The target is 6-pyruvoyl tetrahydrobiopterin synthase, an enzyme that helps make the cofactor tetrahydrobiopterin.

Target sequence: MYKLVSFVAVVVTVHGEVDPVTGMVMNLTDLKEYMEEAIMKPLDHKNLDLDVPYFADIVSTTENVAVYIWENLQKFLPVGVLYKVKVYETDNNIVVYKGE

Starting antibody Fv: VH: EVQLQESGPSLVKPSQTLSLTCSVTGDSVTFGIWSWIRKFPGNKLEYMGYISANGNTRYHPSLKSRISITRDTSKNQYYLQLNSVTTEDTATYYCARHNGKYWGQGTSVTVSS VL: DIVLTQSPATLSVTPGDSVSLSCRASQSVGDYLHWYQQKSHESPRLLIKYASESISGIPSRFSGSGSGTDFTLSINSVETEDFGMYFCQQSYTDIPTFGGGTKLEIK

Here is the predicted structure of the unmutated complex.
């Protein structure tokens, strides 16, 4: 039995100055937490149209899901750090969003 | 390891502006979502609003005309301003990271002449 | 405004008892319902997120259940340190709301 919408993968790309001590743009534990809150909790195994408030008024196409993920992640990340959100609905149905 | 601490006056006169500071250590206010929450006498909690990592704010509709949340990223602080206070604004004020994992200790504010 | 109604207002129990605290929402909040404990002179402490998800560092005797409008916090075998206030909070709306609380007190 399938949920209404399922995704194979979500890839989040960040960029910015690398911390000279850690060698990283940001703390990976924090990034995992933000992805959990912005992507997994609202979307994983959910009926997007019934369970997710954002999609009460917006059609839950893969493109709109990518925009949703982008907007949610922006709440947790400094301006300019979020570079790209890539959503794989299938191996061949892919949406890339860069905050247009 | 993340710590939040509220500071500001404990007594404010009616019609004045309440100004509070949240000082954050162990994390940067440029990441995550940072909130102000208050507890009234009688144990009623109210989520007042937040500032996002990108600087955008959201406020409780009943406070929208008189609340402002701002930040100073160089000091790693964020702020609450509540204009035109009345005795009904008497409460304990908390700063907190969104999702409720990290809270300040709270600061008691009385609005009285 | 989503109103969260907690019941009972006060629950008097003996250590070792198991208890259930209720939170009912005025409209569906999905699983966007969280539970907090607040003891006297302390800050709120997150116990359960998203109706039933455990939080690291919270004793396993705390568990949550429910979805939509009806939610329950269960405490299996109450300990003396568990007495205090319990609040539910919804995050379905951009600005969350809290329930009125349940006081758990020693009988």
């Amino acid at each position: 039995m399938y949920k209404l919408v399922s995704f194979v993968a979500v890839v989040v790309t960040v960029h910015g100055e690398v911390d000279p001590v850690t060698g990283m743009v940001m703390n990976l534990t924090d990034l995992k937490e933000y992805m959990e809150e912005a992507i997994m909790k609202p979307l994983d195994h959910k009926n997007l149209d019934l369970d997710v408030p954002y999609f009460a008024d917006i059609v839950s196409t893969t493109e709109n899901v990518a925009v949703y993920i982008w907007e949610n992640l922006q709440k947790f990340l400094p301006v300019g750090v979020l570079y790209k959100v890539k959503v794989y609905e299938t191996d061949n149905n892919i949406v890339v969003y860069k905050g247009e | 390891e993340v710590q939040l601490q509220e500071s500001g006056p404990s007594l404010v006169k009616p019609s004045q502006t309440l100004s509070l500071t949240c000082s954050v250590t162990g994390d940067s206010v440029t990441f995550g979502i940072w909130s102000w929450i208050r507890k009234f006498p009688g144990n009623k909690l109210e989520y007042m609003g937040y500032i996002s990592a990108n600087g955008n704010t959201r406020y409780h509709p009943s406070l929208k005309s008189r609340i402002s949340i701002t930040r100073d990223t160089s000091k790693n602080q964020y702020y609450l301003q509540l204009n035109s206070v009345t005795t009904e604004d008497t409460a304990t004020y908390y700063c907190a990271r969104h999702n409720g994992k990290y809270w300040g200790q709270g600061t008691s504010v009385t609005v009285s002449s | 405004d989503i109103v969260l109604t907690q019941s009972p207002a006060t629950l008097s129990v003996t250590p070792g008892d198991s208890v259930s605290l209720s939170c009912r929402a005025s409209q569906s909040v999905g699983d966007y319902l969280h539970w907090y404990q607040q003891k006297s002179h302390e800050s709120p402490r997150l116990l359960i997120k998203y109706a039933s998800e455990s939080i690291s560092g919270i004793p396993s005797r705390f568990s949550g259940s429910g979805s939509g409008t009806d939610f329950t916090l269960s405490i299996n075998s109450v300990e003396t340190e568990d007495f205090g206030m319990y609040f539910c909070q919804q995050s379905y709306t951009d600005i969350p709301t809290f329930g009125g609380g349940t006081k758990l007190e020693i009988k």

The site combines helical residues, including Tyr34, Glu37, Lys75 and Phe76, with loop residues such as Lys41, Lys46 and Pro78. Binder residues are marked heavy or light and numbered sequentially along each chain; unmarked residues are the target's. Every structure and binding effect here is computed, so however plausible, none is a measurement. Each variant is compared with the reference, the best design so far.

## Heavy I33D, light D94W

Heavy I33D with light D94W greatly weakens predicted binding. In the reference, heavy Ile33 rests against Lys75 and Phe76, and light Asp94 forms a salt bridge with Lys75. The variant cannot be placed reliably; putting a charge beside the aromatic ring or losing the bridge could be responsible.

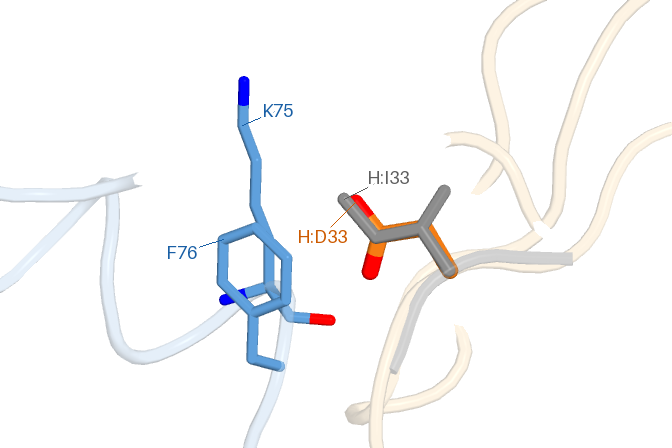
Heavy I33D laid onto the earlier pose near Lys75 and Phe76, with the old side chain gray, the new orange and the target blue. In every panel, a dashed line is a polar contact in that particular model; some don't hold up in repeat predictions, and the text doesn't count them.

## Heavy F31P, heavy N99Y

For heavy F31P with heavy N99Y, predicted binding is far below the reference's. Heavy Phe31, in CDR-H1, normally covers Met26, Tyr34, Leu77 and Pro78, while heavy Asn99 only grazes Glu33 and Glu37. No dependable pose emerges, perhaps because proline cannot span that hydrophobic patch.

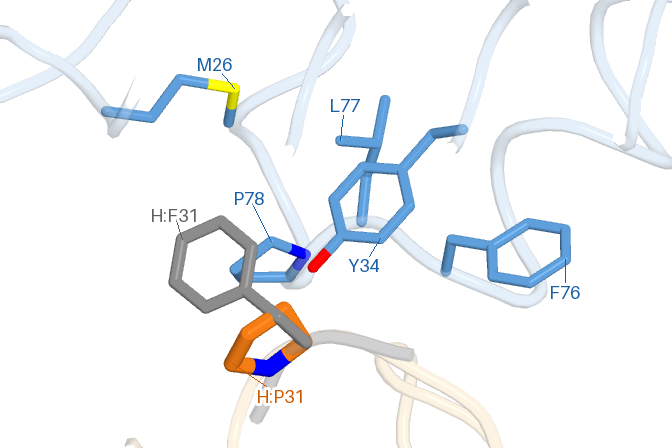
Heavy F31P with Met26, Tyr34, Leu77 and Pro78.

## Heavy F31L, heavy G32V

With heavy F31L and heavy G32V, predicted binding deteriorates sharply and the pose becomes uncertain. Leucine is hydrophobic but lacks the flat ring, and branched valine may disturb the backbone hydrogen bond from heavy Gly32 to Phe76. The effects cannot be separated.

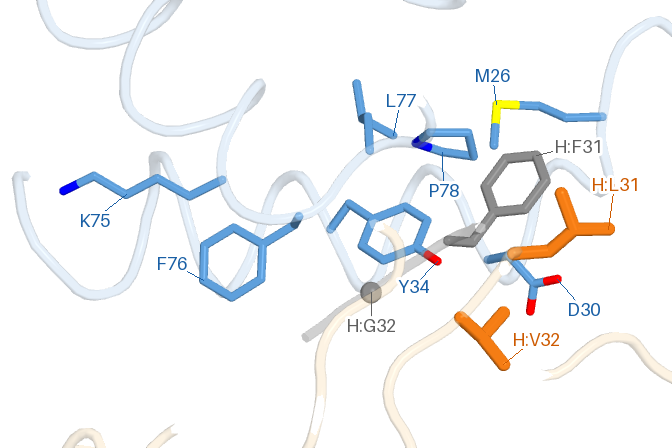
Heavy F31L and G32V near Met26, Tyr34 and Phe76.

## Heavy H98W, light G30V

After heavy H98W and light G30V, the binder is predicted to hold on more tightly. Neither old residue touches the target consistently. Now heavy Trp98, in CDR-H3, brushes Glu37, light Val30 lies against Lys46 and Asp51, and light Tyr92 also reaches Asp51. The added contact surface probably helps, and both swaps enter the reference.

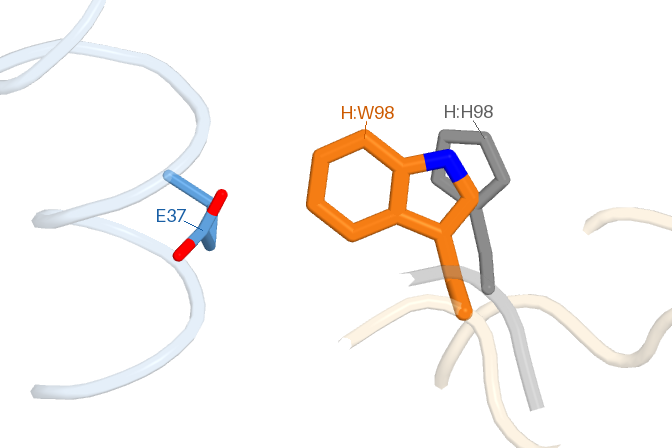
Heavy H98W beside Glu37.

## Heavy A53F, light Y92R

Applied to the reference, heavy A53F and light Y92R strongly disfavor predicted binding, leaving no trustworthy pose. Heavy Ala53 sits against Phe76, Leu77 and Pro78, its backbone hydrogen-bonded to that of Lys75, so a ring may not fit. Arginine also replaces the light tyrosine that meets Asp51 and Pro53.

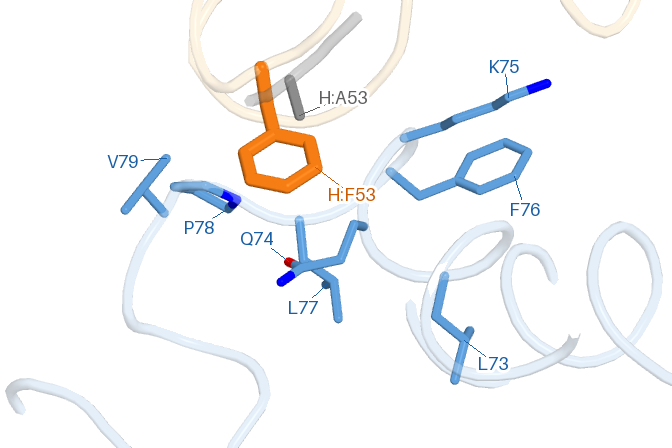
Heavy A53F laid onto the earlier pose along Lys75 to Pro78.

## Heavy G32R, light Y92I

When heavy G32R and light Y92I are introduced, the modelled complex is about as tight as before. Heavy Arg32 keeps the backbone bond to Phe76, adding a salt bridge with Asp30 and a hydrogen bond to Tyr34. Light Ile92 keeps Pro53 but loses Asp51, and heavy Phe31 leaves Leu77. Gains and losses may cancel; the reference stays.

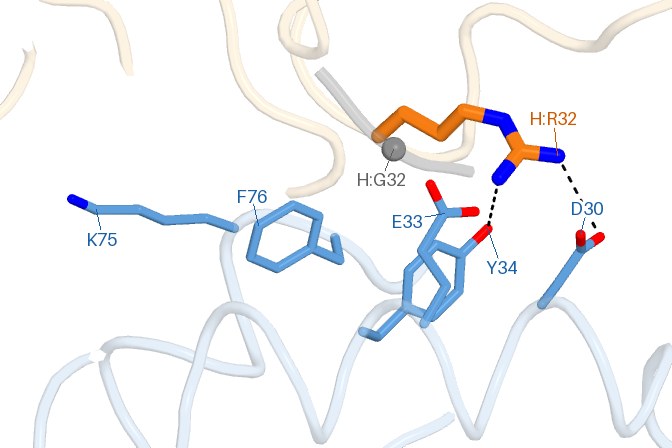
Heavy G32R with Asp30, Tyr34 and Phe76.

## Heavy S52V, heavy W98H

Heavy S52V with heavy W98H weakens predicted binding severely, and the pose is unresolved. Valine may crowd Lys75 where the small heavy Ser52 fits. Histidine gives up the tryptophan's faint touch on Glu37, but the starting design binds in the model with that histidine, which casts suspicion on the valine.

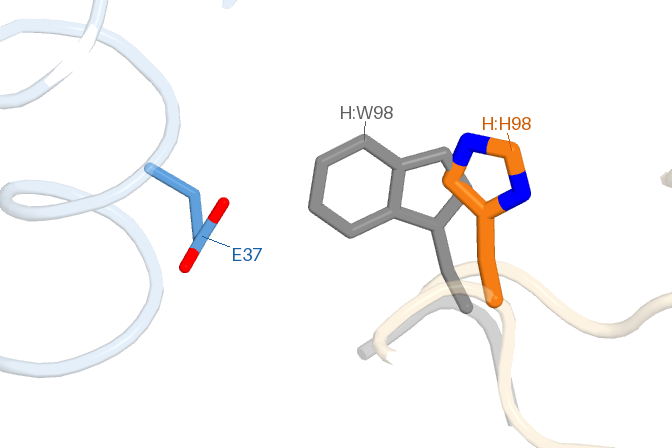
Heavy W98H laid onto the earlier pose beside Glu37.

## Heavy Y50G, heavy R97T

For heavy Y50G with heavy R97T, predicted binding is roughly level with the reference, which stays. The tyrosine's marginal contact with Lys75 and the arginine's salt bridge with Glu33 both disappear, and light Val30 loses its contacts. The bridge seems dispensable, perhaps because water competes well for such charges.

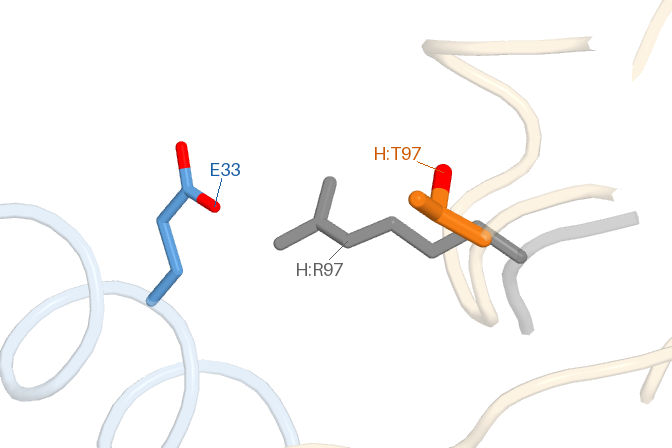
Heavy R97T beside Glu33.

## Heavy I33T, heavy R97N

With heavy I33T and heavy R97N, predicted binding persists essentially unchanged, as does the reference. Threonine, branched like isoleucine and uncharged, only skims Lys75 and Phe76. The Glu33 bridge goes again, along with heavy Asn99's hydrogen bond to the same residue, suggesting that Glu33 contributes little.

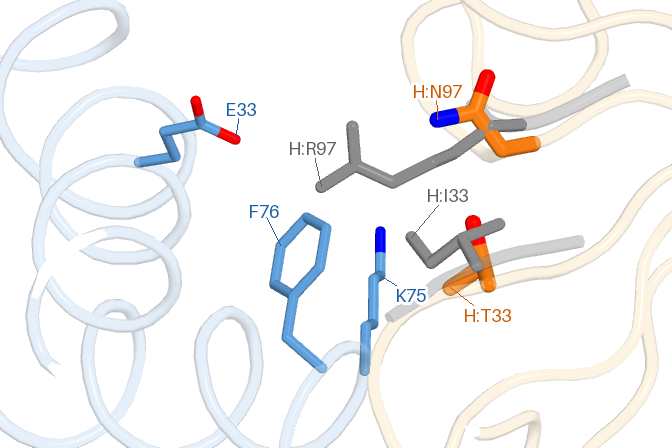
Heavy I33T and R97N with Glu33, Lys75 and Phe76.

## Heavy N54D, light Y32R

After heavy N54D and light Y32R, the predicted grip is tighter, and both swaps are kept. Heavy Asp54, in CDR-H2, stays against Gln74 but drops the hydrogen bond to its backbone. Light Arg32 trades the tyrosine's contact with Lys46 for glancing ones with Lys41 and Pro42. These contacts do not explain the gain.

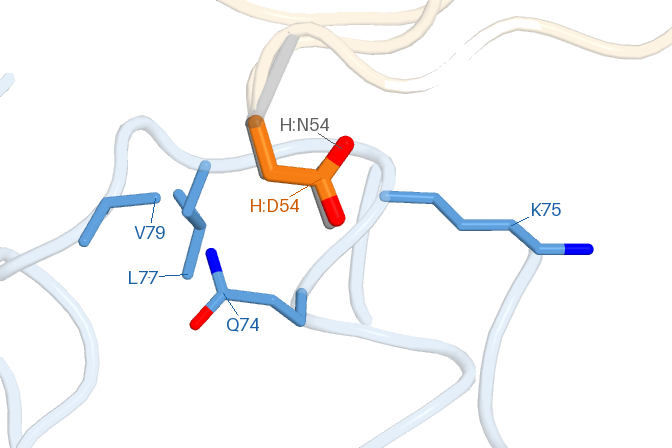
Heavy N54D near Gln74 and Lys75.

## Heavy Y50H, heavy D54W

Applied to the reference, heavy Y50H and heavy D54W heavily disfavor predicted binding, and no clear pose is found. Heavy Tyr50 now hydrogen-bonds to Lys75, which the shorter histidine may not reach. Since glycine was tolerated there earlier, tryptophan's bulk beside Gln74 may be the larger problem.

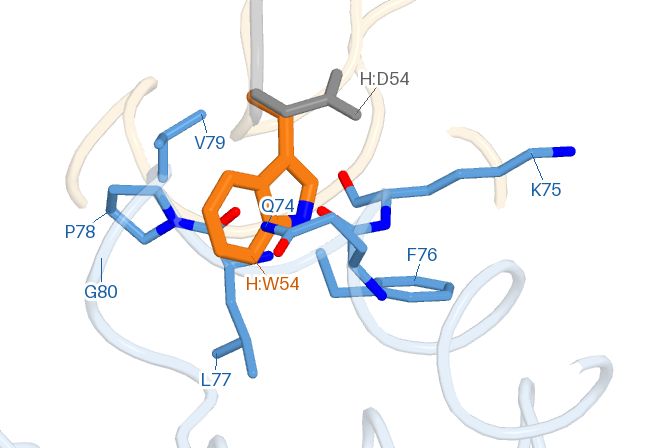
Heavy D54W laid onto the earlier pose along Gln74 to Val79.

## Light R32Y, light Y50F

When light R32Y and light Y50F are introduced, the modelled complex is much weaker. The restored tyrosine contacts Pro42 and hydrogen-bonds to its backbone. Light Phe50 still meets Lys41 but lacks the hydroxyl that bonded to Glu37. Heavy Tyr50 and light Asp94 also release Lys75, suggesting that the disturbance spreads across the interface.

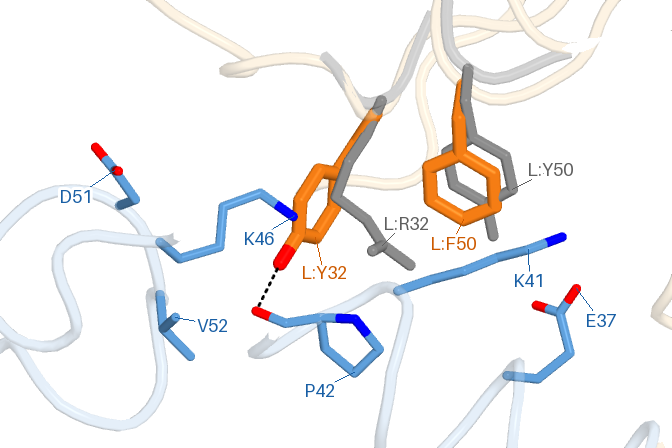
Light R32Y and Y50F with Glu37, Lys41 and Pro42.

## Heavy F31V, heavy N99K

Heavy F31V with heavy N99K weakens predicted binding. Valine retains Tyr34 and Pro78 but misses Met26 and Leu77, and heavy Thr30 and Ala53 slip off Pro78. Lysine exchanges the asparagine's hydrogen bond to Glu33 for a slight touch on Glu37. Incomplete cover of the hydrophobic patch again seems a likely cost.

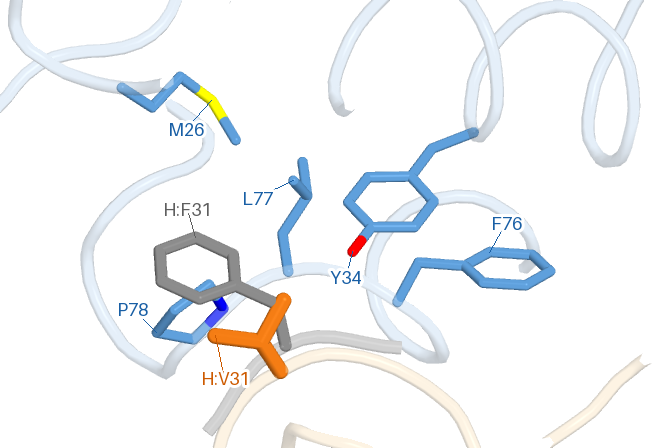
Heavy F31V with Met26, Tyr34, Leu77 and Pro78.

## Heavy W98Y, light V30Y

For heavy W98Y with light V30Y, predicted binding falls well short of the reference's. Heavy Trp98 by now lies against Glu33, Tyr34, Glu37 and Phe76, whereas tyrosine makes no lasting contact, so being aromatic appears insufficient. Light Tyr30 keeps Asp51 but loses Lys46, and the side-chain bonds to Lys75 break again.

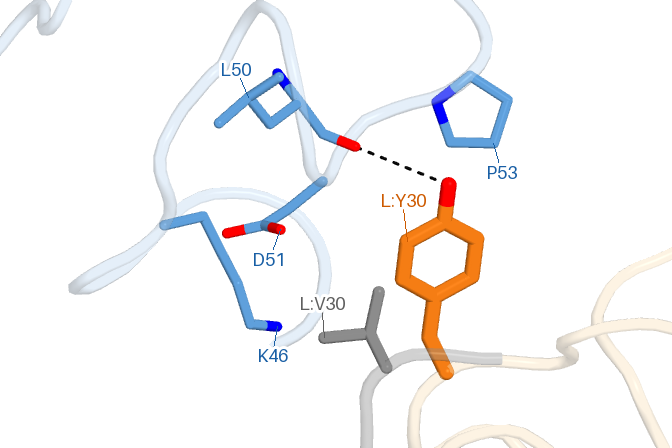
Light V30Y near Lys46 and Asp51.

## Heavy N99D, light P96D

With heavy N99D and light P96D, predicted binding improves, and the pair joins the reference. Neither aspartate settles against the target, nor did the proline. Heavy Asn99's hydrogen bond to Glu33 goes, as do that residue's contacts with heavy Arg97 and Trp98. The contacts offer no reason for the improvement.

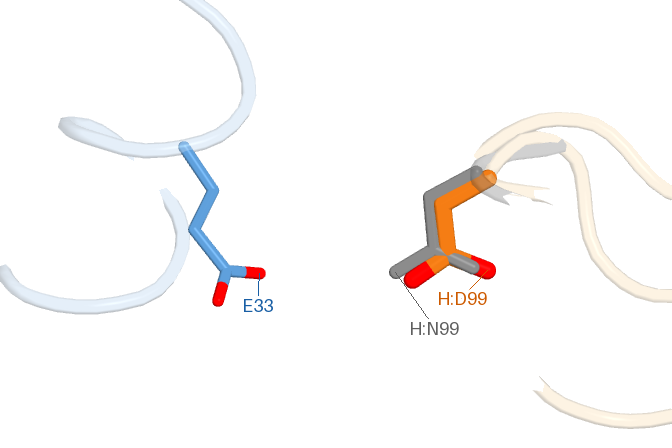
Heavy N99D beside Glu33.

## Heavy D54V, heavy W98M

After heavy D54V and heavy W98M, the predicted hold is far looser, and the binder sits differently. Heavy Val54 leaves Gln74 for the stretch from Lys75 to Pro78. Methionine keeps Glu37 but loses Tyr34 and Phe76, whose rings probably suit the broad face of tryptophan better.

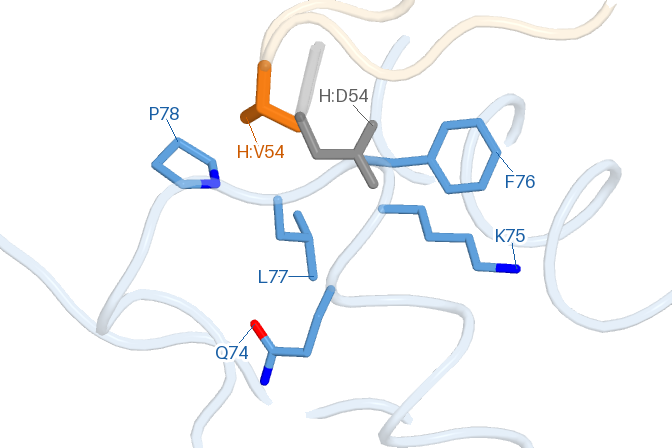
Heavy D54V along Gln74 to Pro78, with the old binder laid onto the new pose.

## Heavy G32A, light Y92D

Applied to the reference, heavy G32A and light Y92D are about neutral for predicted binding and are not kept. Alanine preserves the backbone bond to Phe76 and adds contact with Tyr34. Light Asp92 loses Asp51 and scarcely reaches Pro53, but light Arg32 gains a hydrogen bond to the Asp51 backbone, which may compensate.

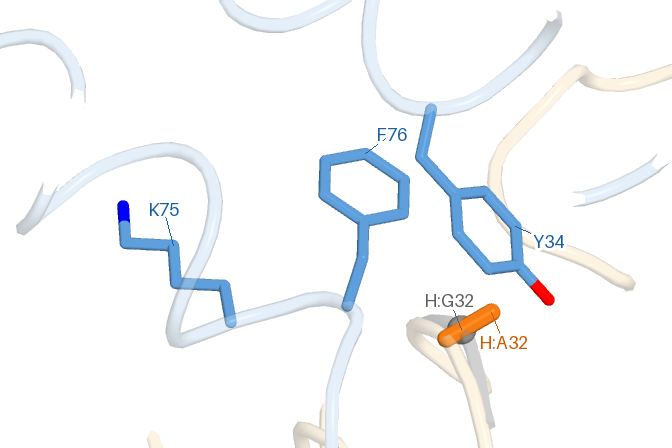
Heavy G32A with Tyr34 and Phe76.

## Heavy D54H, light Y50D

When heavy D54H and light Y50D are introduced, the modelled complex is weaker. Histidine gains hydrogen bonds to the Gln74 and Leu77 backbones, and light Asp50 forms a salt bridge with Lys41. However, the tyrosine's hydrogen bond to Glu37 gives way to neighboring negative charges. That repulsion, with the heavy chain's reduced contact on Pro78, may outweigh the gains.

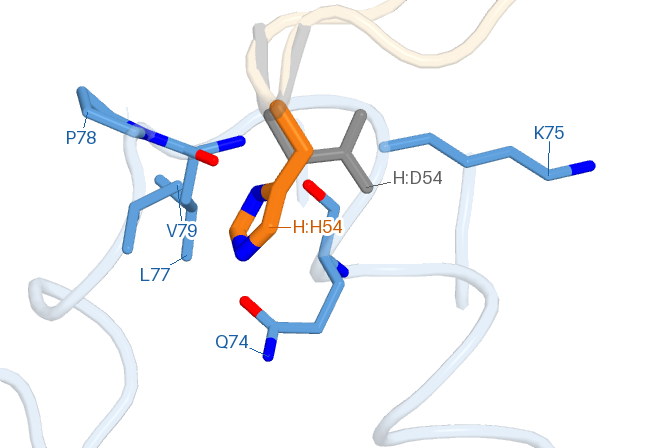
Heavy D54H near Gln74, Leu77 and Val79.

## What the target wants

The best design carries heavy N54D, H98W and N99D with light G30V, Y32R and P96D. It has a confidently modelled interface and is predicted to bind far better than the start.

Final sequence: VH: EVQLQESGPSLVKPSQTLSLTCSVTGDSVTFGIWSWIRKFPGNKLEYMGYISADGNTRYHPSLKSRISITRDTSKNQYYLQLNSVTTEDTATYYCARWDGKYWGQGTSVTVSS VL: DIVLTQSPATLSVTPGDSVSLSCRASQSVVDRLHWYQQKSHESPRLLIKYASESISGIPSRFSGSGSGTDFTLSINSVETEDFGMYFCQQSYTDIDTFGGGTKLEIK

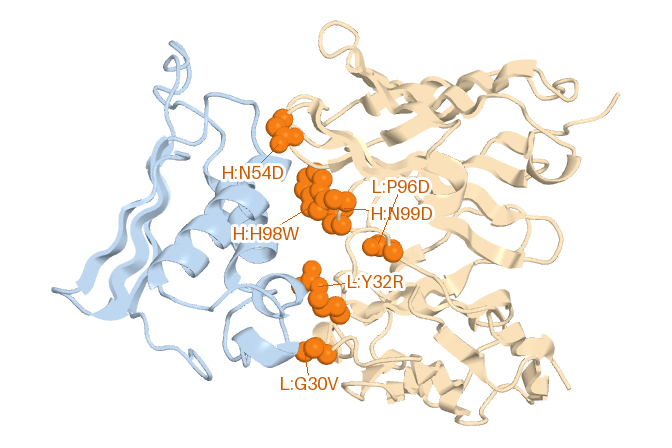
The final complex, with the target pale blue, the binder pale orange and the changed side chains as orange spheres.

Because every swap comes paired, single-position preferences are inferences. The predictions favor large aromatics on the hydrophobic surface: heavy Phe31 over Met26, Tyr34, Leu77 and Pro78, and heavy Trp98 against Tyr34, Glu37 and Phe76. Nearby they favor small heavy Ser52 and Ala53, an uncharged residue at heavy 33, and backbone hydrogen bonds from heavy 32 and 53 to Phe76 and Lys75.

In the light chain, they favor compact Val30 against Lys46 and Asp51, and Tyr50 with its hydroxyl on Glu37. Complementary charges complete the modelled interface: light Asp31 with Lys46, light Glu53 with Lys41, light Asp94 with Lys75, and light Lys49 with Glu37. Heavy Asp54 and Asp99 and light Arg32 and Asp96 accompany predicted gains without a clear mechanism, while heavy 32, heavy 97 and light 92 tolerate some substitutions.

The predictions argue against shrinking either heavy-chain aromatic anchor, adding bulk at heavy 52 to 54, or placing an acid at light 50 beside Glu37. They show little need to pair with Glu33.